# Side-chain swaps in a minibinder against phosphohistidine phosphatase

The starting design is a 66-residue minibinder with three helices, resting against a loop-rich surface of phosphohistidine phosphatase from Pseudoalteromonas luteoviolacea.

Target sequence: MKTLRLVRHAKSSWKDSSLDDFDRPLKPKGIARAGKLAATLGPLPDTQIVTSPAKRAIDTAKILHRGFAPKNDLLRCDALYTFDPESLIDAIMQCDECFNDICIVAHNPAITAVVNLLGAPNLNNVVTCGYVELSLNAYSWEQATTKKMNYIRHLFLD

Starting design: MIEDLTPEERRLFYKFIDLYMKYARSPNVHHTAKEAMRQALAQLVEEDGVGHLAGKFEQLFNFYIQ

Structure prediction before any mutation:
């Protein structure tokens, strides 16, 4: 039994117009909401956090890491810096089999499309800091798109 | 919201997002996030003739790419 946790990064800022997309930071309200999400869900000592390297995603992941207090360090995955649902699915399917509980921090619109493909109840939008939990009744992440993937719950904080 | 778009408008919005990523990741021409968005939107308007959607797509972009 594997657990997949998908998190859309916290709310980011467009305030500094000189920045690349990769470098756009979180807003203070986004930082606060990521902390609240972490406190609500954690601790999760057996979770492996895997994050897009974009600043808004990795800073969200760091906040979650503090609150989940997992035994493993967070991992960066360049493939998670994508807005494309197929690319996000491929990244999920390629997760290391040694990890049975994975928390992915990534981006919309890919996150919303992927959770619905994997069995969520046709969510219109995974909000920033939105959390969706699914379970995979298989030994390999390569089976993520099969009927062995099941939706468990979602949590969207105010 | 993406759900409020017609099927053709939704296809065009995802094309806009793909163009944004192309400009944002360009290794030879550095684009700020705002420049990448503007270039992607301008290219979409020129190629698909959808200037009337530009304002809506910018609002949706800001909502989803946050």
């Amino acid at each position: 039994m594997k657990t997949l946790r998908l998190v859309r990064h916290a709310k980011s800022s467009w305030k500094d117009s000189s920045l690349d997309d990769f470098d756009r930071p979180l807003k203070p309200k986004g930082i606060a909401r990521a902390g609240k999400l972490a406190a609500t869900l954690g601790p999760l000592p057996d979770t492996q956090i895997v994050t897009s390297p974009a600043k808004r995603a990795i800073d969200t992941a760091k906040i979650l890491h503090r609150g989940f207090a997992p035994k493993n360090d967070l991992l960066r995955c360049d493939a998670l810096y994508t807005f494309d649902p197929e690319s996000l699915i491929d990244a999920i399917m390629q997760c290391d089999e040694c990890f049975n509980d994975i928390c992915i921090v990534a981006h919309n619109p890919a996150i919303t499309a992927v959770v619905n493909l994997l069995g969520a109840p046709n969510l219109n939008n995974v909000v920033t800091c939105g959390y969706v939990e699914l379970s995979l009744n298989a030994y390999s992440w390569e089976q993520a798109t099969t009927k062995k993937m099941n939706y468990i719950r979602h949590l969207f904080l105010d | 919201m993406i759900e409020d778009l017609t099927p053709e408008e939704r296809r065009l919005f995802y094309k806009f997002i793909d163009l944004y990523m192309k400009y944002a990741r360009s290794p030879n021409v550095h684009h700020t996030a705002k420049e990448a968005m503007r270039q992607a939107l301008a290219q979409l308007v020129e190629e698909d003739g959808v200037g009337h959607l530009a304002g809506k797509f910018e609002q949706l972009f800001n909502f989803y790419i946050q």

The binder's first helix lies across target Asp21, Tyr81, Phe83 and Pro109. The following loop and the start of the second helix meet the target stretch from Trp14 to Asp21, while the third helix and tail offer backbone hydrogen bonds to target Arg8, His9, Ser12 and Arg24. All structures and binding effects here are computed predictions, and experiments might show something different.

Each candidate is built on the best design so far, the incumbent, and compared with it. Residues belong to the binder unless identified as the target's.

## Glu3Asn

Q: Glu3, in the opening loop, rests against target Asn124. What does a shorter, neutral asparagine do here?

A: It is predicted to improve binding, and this candidate becomes the incumbent. Asn3 only grazes target Asn124, so the contacts offer no clear reason for the gain.

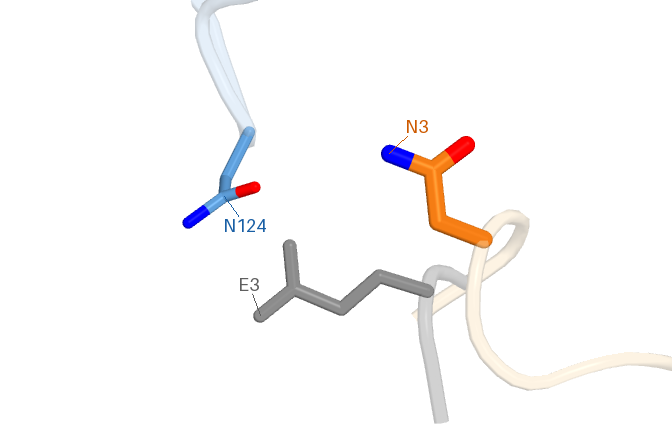
Glu3Asn beside target Asn124, with the old side chain in gray, the new one in orange and the target in blue. The close-ups each come from a single predicted structure, whose polar contacts are dashed; the text counts only contacts that most of the models share.

## Ala24Ser

Q: Ala24, on the first helix, just brushes target Asp21. What comes of adding a hydroxyl?

A: Binding is predicted to improve greatly, and Ser24 is carried forward. Its contact with target Asp21 remains light. A small polar group may suit the neighboring carboxylate, though no hydrogen bond appears that would explain so large an effect.

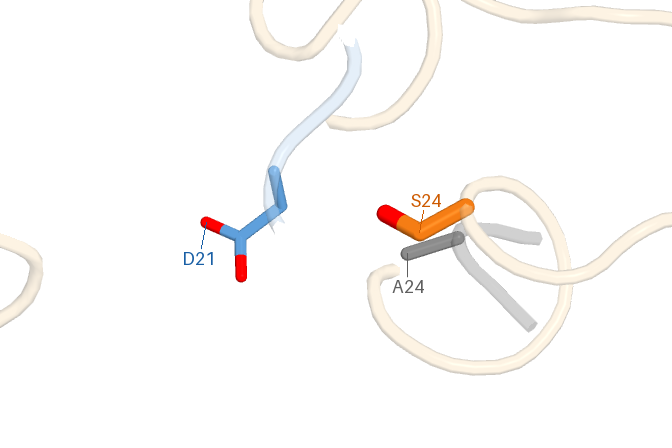
Ala24Ser next to target Asp21.

## Tyr20Met and Tyr64Gln

Q: Tyr20, on the first helix, hydrogen-bonds to target Asp21 and touches target Phe83. Tyr64, on the third, lies against target Asn108 and Pro109, its backbone bonded to target Arg8. What if they become methionine and glutamine, respectively?

A: The pair is predicted to impair binding severely, so the incumbent stays. No reliable bound arrangement emerges, and this candidate alone cannot separate the two swaps.

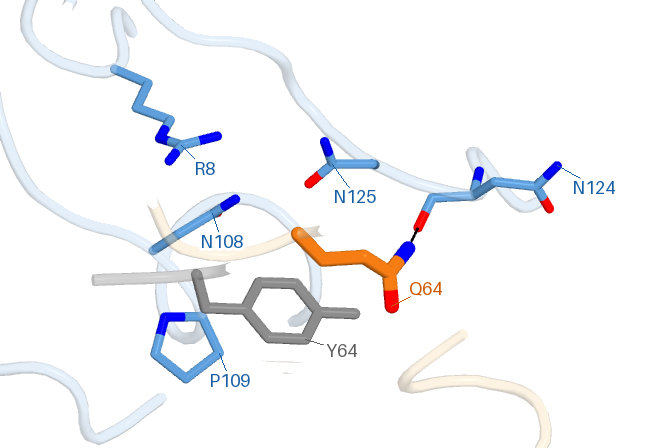
Tyr64Gln among target Arg8, Asn108, Pro109 and Asn125.

## Tyr14Ile

Q: Tyr14, on the first helix, leans on target Pro85 and Pro109. How does isoleucine compare?

A: It is predicted to impair binding greatly and is dropped. Ile14 touches target Asp84 instead of the prolines. Aromatic rings often stack well on proline, and a shorter, branched side chain probably cannot cover the same surface.

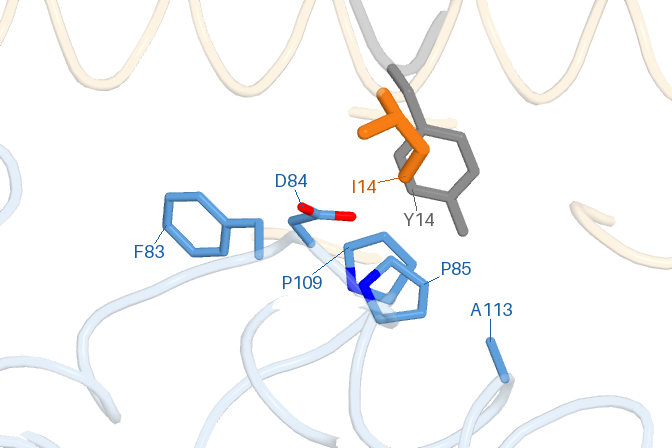
Tyr14Ile near target Asp84, Pro85 and Pro109.

## His30Ser and Gln66Phe

Q: Loop residue His30 skims target Ser18 and Asp20. The terminal Gln66 touches target Arg8 and Thr128 and hydrogen-bonds to target Lys11 and, through its backbone, target Ser12. What happens with serine at 30 and phenylalanine at 66?

A: Together they are predicted to impair binding sharply, and neither is kept. The binder cannot be placed with confidence. A bulky ring may fit poorly among the tail's polar partners, but His30Ser could also contribute.

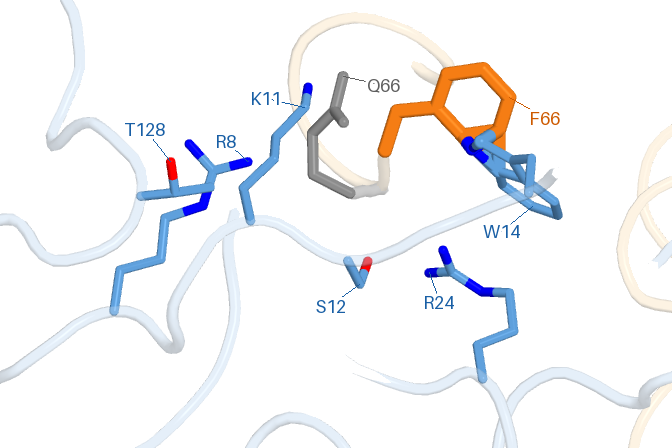
Gln66Phe with target Arg8, Lys11, Ser12 and Thr128.

## Phe61Ile

Q: Phe61, on the third helix, sits against target Trp14. What follows if it stays hydrophobic but becomes isoleucine?

A: The swap is predicted to impair binding greatly, so Phe61 remains. Ile61 has no lasting target contact, and Ile2 leaves target Pro109. New contacts elsewhere, including Met37 against target Trp14, apparently cannot make up for the missing ring.

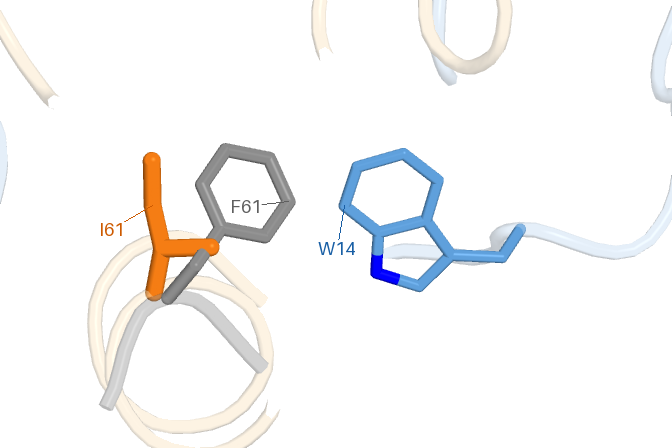
Phe61Ile beside target Trp14.

## Phe61Val

Q: How does the smaller valine fare in place of Phe61 and its contact with target Trp14?

A: Valine is also predicted to impair binding severely and is set aside. This time there is no trustworthy pose to inspect. Both results suggest that position 61 needs the reach or flat face of a ring, beyond simple hydrophobicity.

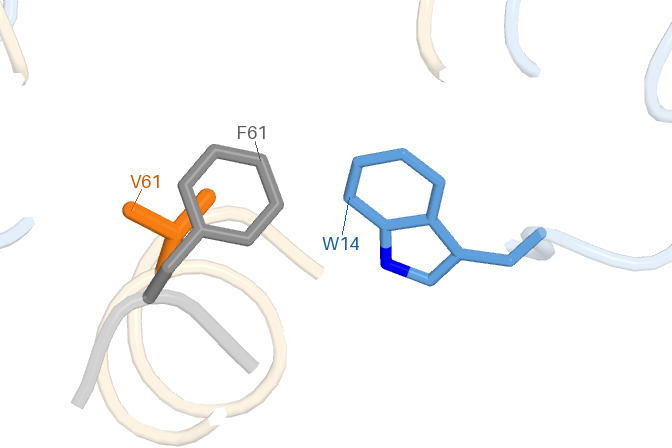
Phe61Val beside target Trp14.

## Tyr64Gln

Q: Tyr64 contacts target Asn108 and Pro109, with a backbone hydrogen bond to target Arg8. What does glutamine do on its own?

A: Predicted binding is about the same, and the incumbent stays. Gln64 keeps the links to target Arg8 and Pro109 and hydrogen-bonds to target Asn108 and Asn125, perhaps trading ring packing for polar contacts. The earlier double swap's loss therefore points to Tyr20Met or to the combination.

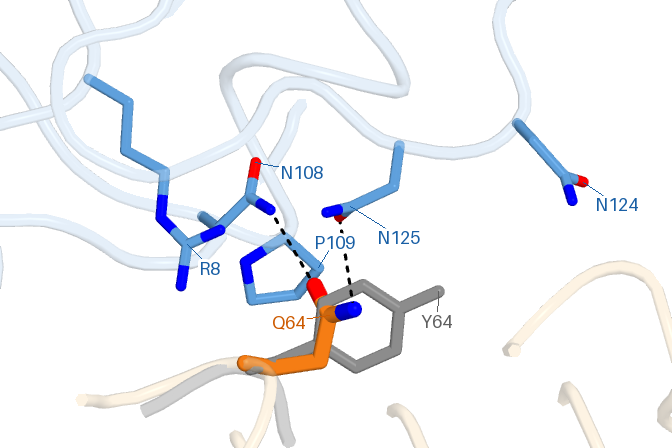
Tyr64Gln with target Arg8, Asn108, Pro109 and Asn125.

## Met21Ala

Q: Met21, on the first helix, nestles against target Tyr81 and Phe83. What is the effect of trimming it to alanine?

A: Trimming is predicted to impair binding, so Met21 stays. Ala21 still touches target Phe83 but no longer reaches target Tyr81. That lost packing is the likely cost, even though Arg25 gains a contact with target Phe22.

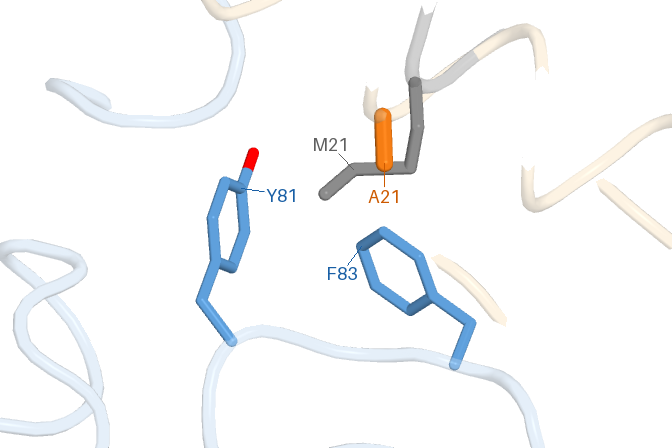
Met21Ala facing target Tyr81 and Phe83.

## Met21Lys

Q: Lysine is long and flexible like methionine, but charged. How does it do in Met21's place against target Tyr81 and Phe83?

A: It is predicted to impair binding greatly and is not kept. Lys21 touches both residues and even hydrogen-bonds to the backbone of target Tyr81. Partly burying a charge in this aromatic patch probably costs more than the bond returns.

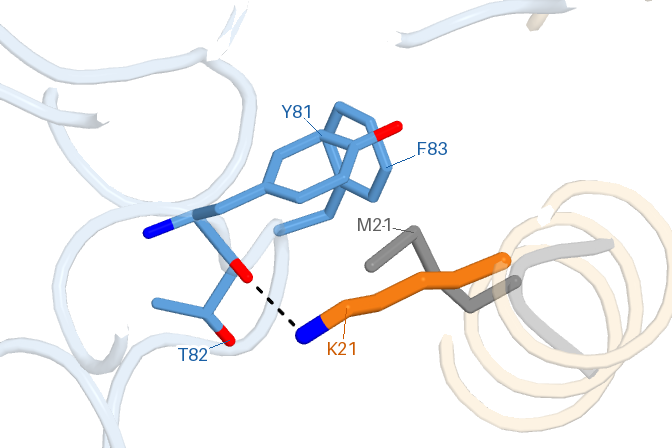
Met21Lys near target Tyr81, Thr82 and Phe83.

## Ile17Gly and His31Tyr

Q: Ile17, on the first helix, presses against target Phe83, while loop residue His31 grazes target Asp20. What do glycine at 17 and tyrosine at 31 do together?

A: They are predicted to improve binding greatly, and both enter the incumbent. Gly17 only brushes target Phe83, and Tyr31 stays at the fringe of target Asp20. Elsewhere, Phe13 gains contact with target Phe83, Tyr14 reaches target Asp84, and Asp18 hydrogen-bonds to target Thr82, while some contacts go, including Tyr20's with target Phe83. Removing bulk may let the helix settle differently, but neither swap is tested alone, so neither can take the credit.

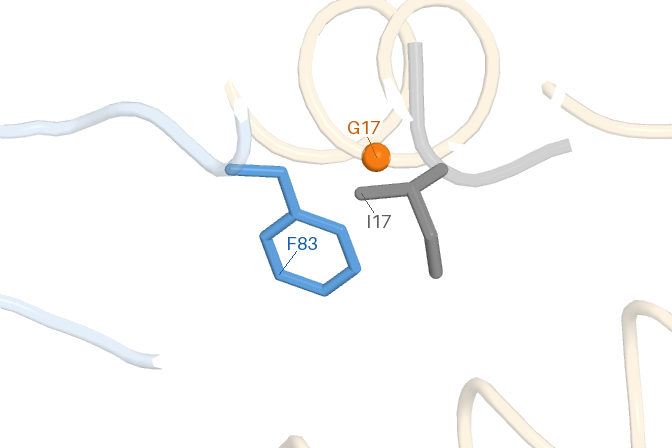
Ile17Gly beside target Phe83.

## Ser24Met

Q: Ser24 now sits against target Asp21. What happens with the longer methionine?

A: This candidate is predicted to impair binding heavily, and Ser24 stays. Met24 touches target Asp20 and Asp21, but His30 and Thr32 lose contacts with target Ser18, and Ala33 loses its backbone hydrogen bond to target Leu19. The added bulk seems to pry the neighboring loops apart.

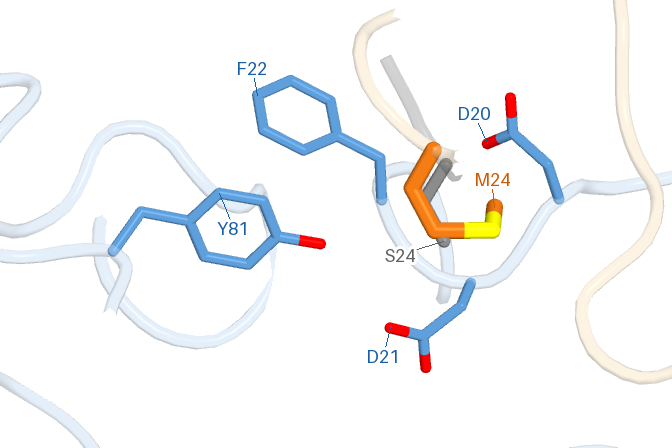
Ser24Met among target Asp20, Asp21, Phe22 and Tyr81.

## Tyr64Phe

Q: Tyr64 still meets target Asn108 and Pro109, its backbone bonded to target Arg8. Does removing its hydroxyl matter?

A: Binding is predicted to be essentially unchanged, and the incumbent keeps tyrosine. Phe64 makes the same contacts, which suggests that the hydroxyl adds little.

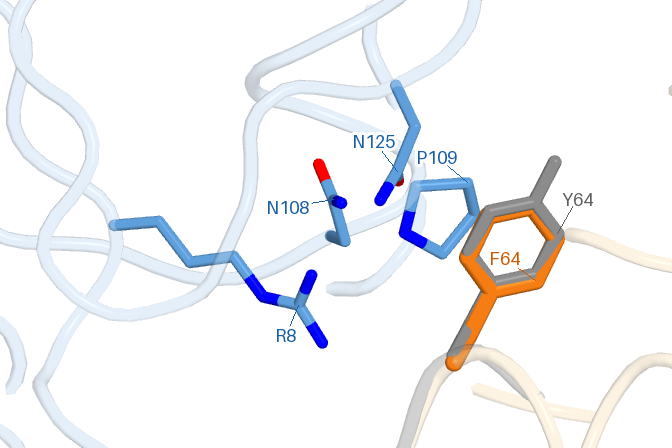
Tyr64Phe with target Arg8, Asn108, Pro109 and Asn125.

## Met1His

Q: Met1, at the tip of the opening loop, has no stable contact with the target. What does histidine change?

A: Predicted binding holds level, so Met1 remains. His1 finds no consistent partner either, as might be expected of a residue outside the interface.

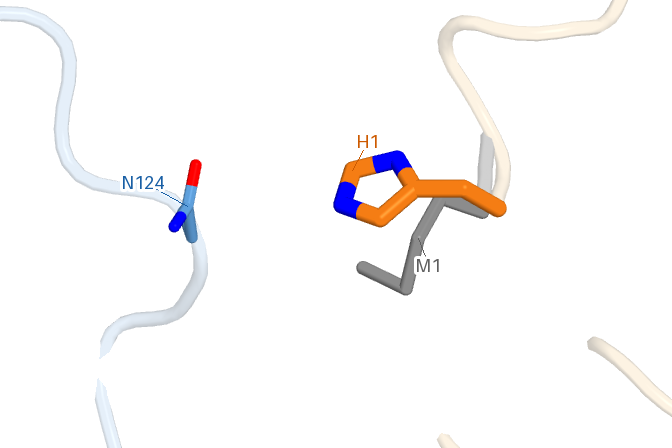
Met1His shown with target Asn124.

## Tyr20Trp and Ile65Tyr

Q: Tyr20 hydrogen-bonds to target Asp21. Ile65, in the tail, touches target Trp14 and Phe83, its backbone bonded to target Arg24. What if they grow to tryptophan and tyrosine, respectively?

A: The combination is predicted to impair binding greatly and is dropped. Trp20 reaches target Phe83 but lacks the hydrogen bond, and Tyr65 exchanges target Trp14 for target Pro109. Phe13, Tyr14 and Asp18 lose their recently gained contacts, so one or both larger rings may displace the first helix.

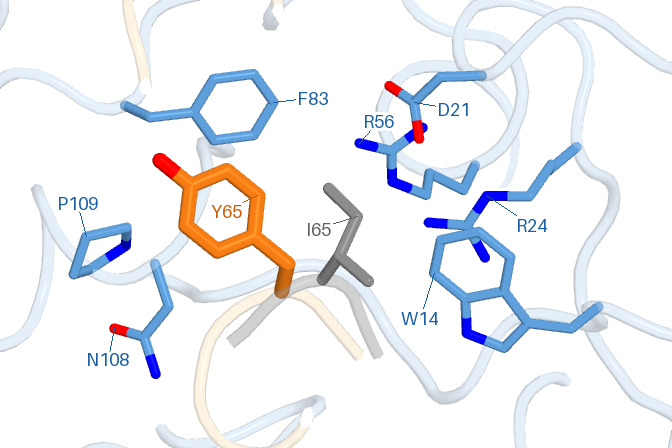
Ile65Tyr amid target Trp14, Arg24, Phe83 and Pro109.

## Tyr20Gln

Q: Tyr20 both rests on target Asp21 and hydrogen-bonds to it. How does glutamine compare?

A: There is no appreciable change in predicted binding, and the incumbent stands. Gln20 touches target Asp21 without the hydrogen bond, and Ile65 gains contact with the same residue. Neither the ring nor its bond appears essential in this design.

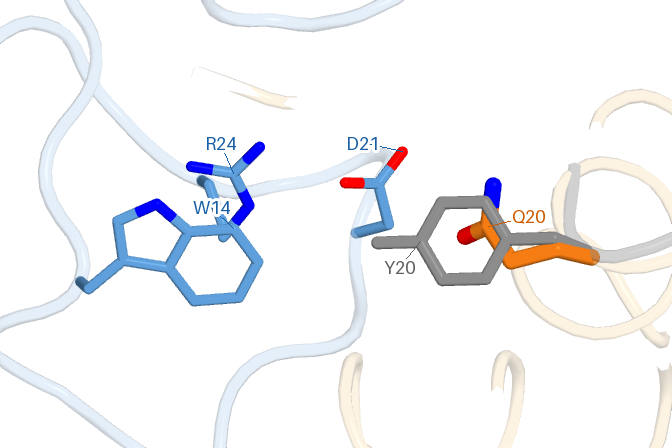
Tyr20Gln near target Trp14, Asp21 and Arg24.

## Phe63Ile and Gln66Ile

Q: Phe63, on the third helix, contacts target Asn125, while Gln66 hydrogen-bonds to target Lys11 and Ser12. What does isoleucine at both positions do?

A: The two swaps are predicted to impair binding severely, and neither is retained. Ile63 only skims target Arg8, and Ile66 lies against target Trp14 and Arg24 without the former hydrogen bonds. Ile2, Phe13 and Tyr14 also lose contacts. Losing the tail's polar anchor is a plausible cause, though the swaps' effects cannot be separated.

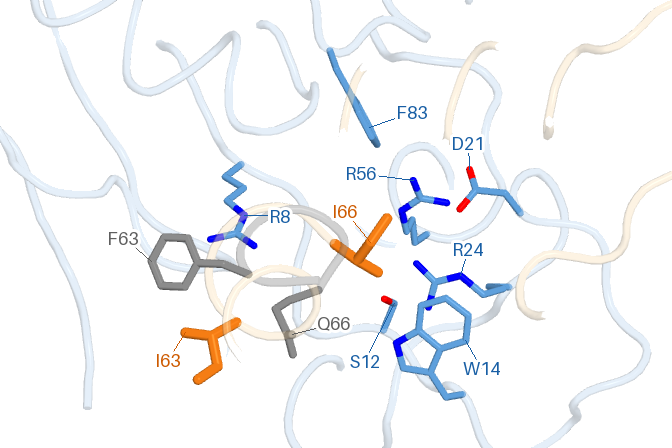
Phe63Ile and Gln66Ile with target Arg8, Ser12, Trp14 and Arg24.

## Ser24Phe

Q: Ser24 abuts target Asp21. What does an aromatic ring do in its place?

A: Phenylalanine is predicted to impair binding greatly, leaving the incumbent in place. Phe24 touches target Asp20, Asp21, Phe22 and Tyr81, but Arg25 loses its salt bridge to target Asp78 and His30 its hydrogen bond to target Ser18. As with methionine, extra local contact seems to disturb the neighbors.

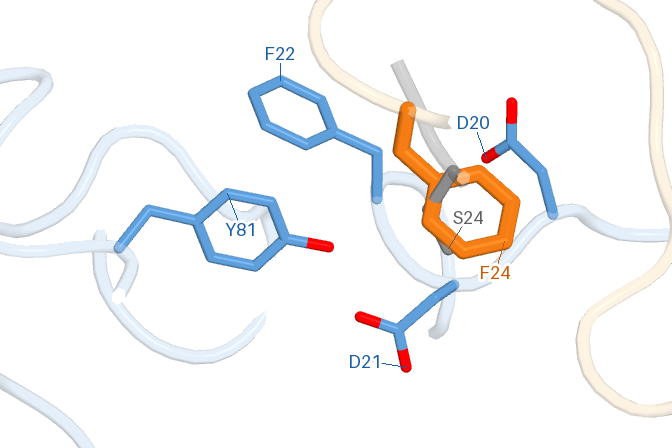
Ser24Phe among target Asp20, Asp21, Phe22 and Tyr81.

## The design with Glu3Asn, Ile17Gly, Ala24Ser and His31Tyr

The best design in the series carries these four swaps. Together they are predicted to improve binding greatly over the start, with a confidently modelled interface.

Final design: MINDLTPEERRLFYKFGDLYMKYSRSPNVHYTAKEAMRQALAQLVEEDGVGHLAGKFEQLFNFYIQ

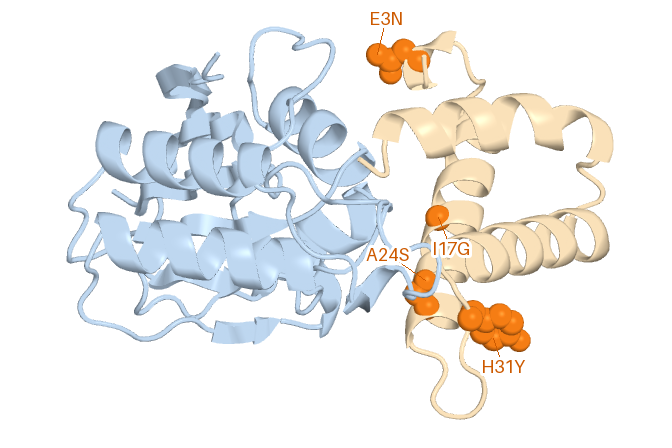
The final complex, with the target in pale blue, the binder in pale orange and the side chains that differ from the start as orange spheres.

## What this target wants from a binder

The predictions favor a first helix fitted to the target's aromatic and proline-bearing surface. Position 14 prefers tyrosine to isoleucine against target Pro85 and Pro109, and position 21 prefers a long, uncharged side chain against target Tyr81 and Phe83. Position 24 does best small and polar, leaving room for Arg25 to pair with target Asp78 and for residues 30 to 33 to follow the target loop around Ser18. Gly17 and Tyr31 are favored as a pair, and Asn3 over glutamate.

At the other end, the predictions favor phenylalanine at 61, which touches target Trp14 earlier and target Phe83 in the final design. They also favor keeping Ile65 and Gln66, with their hydrogen bonds to target Arg24, Lys11 and Ser12, although that evidence comes only from paired swaps. There is more freedom elsewhere: position 64 accepts glutamine or phenylalanine, 20 accepts glutamine, and 1 accepts histidine.

The changes to avoid, on these predictions, are bulk at 24, lysine or a very short side chain at 21, and smaller branched residues in place of the rings at 14 and 61.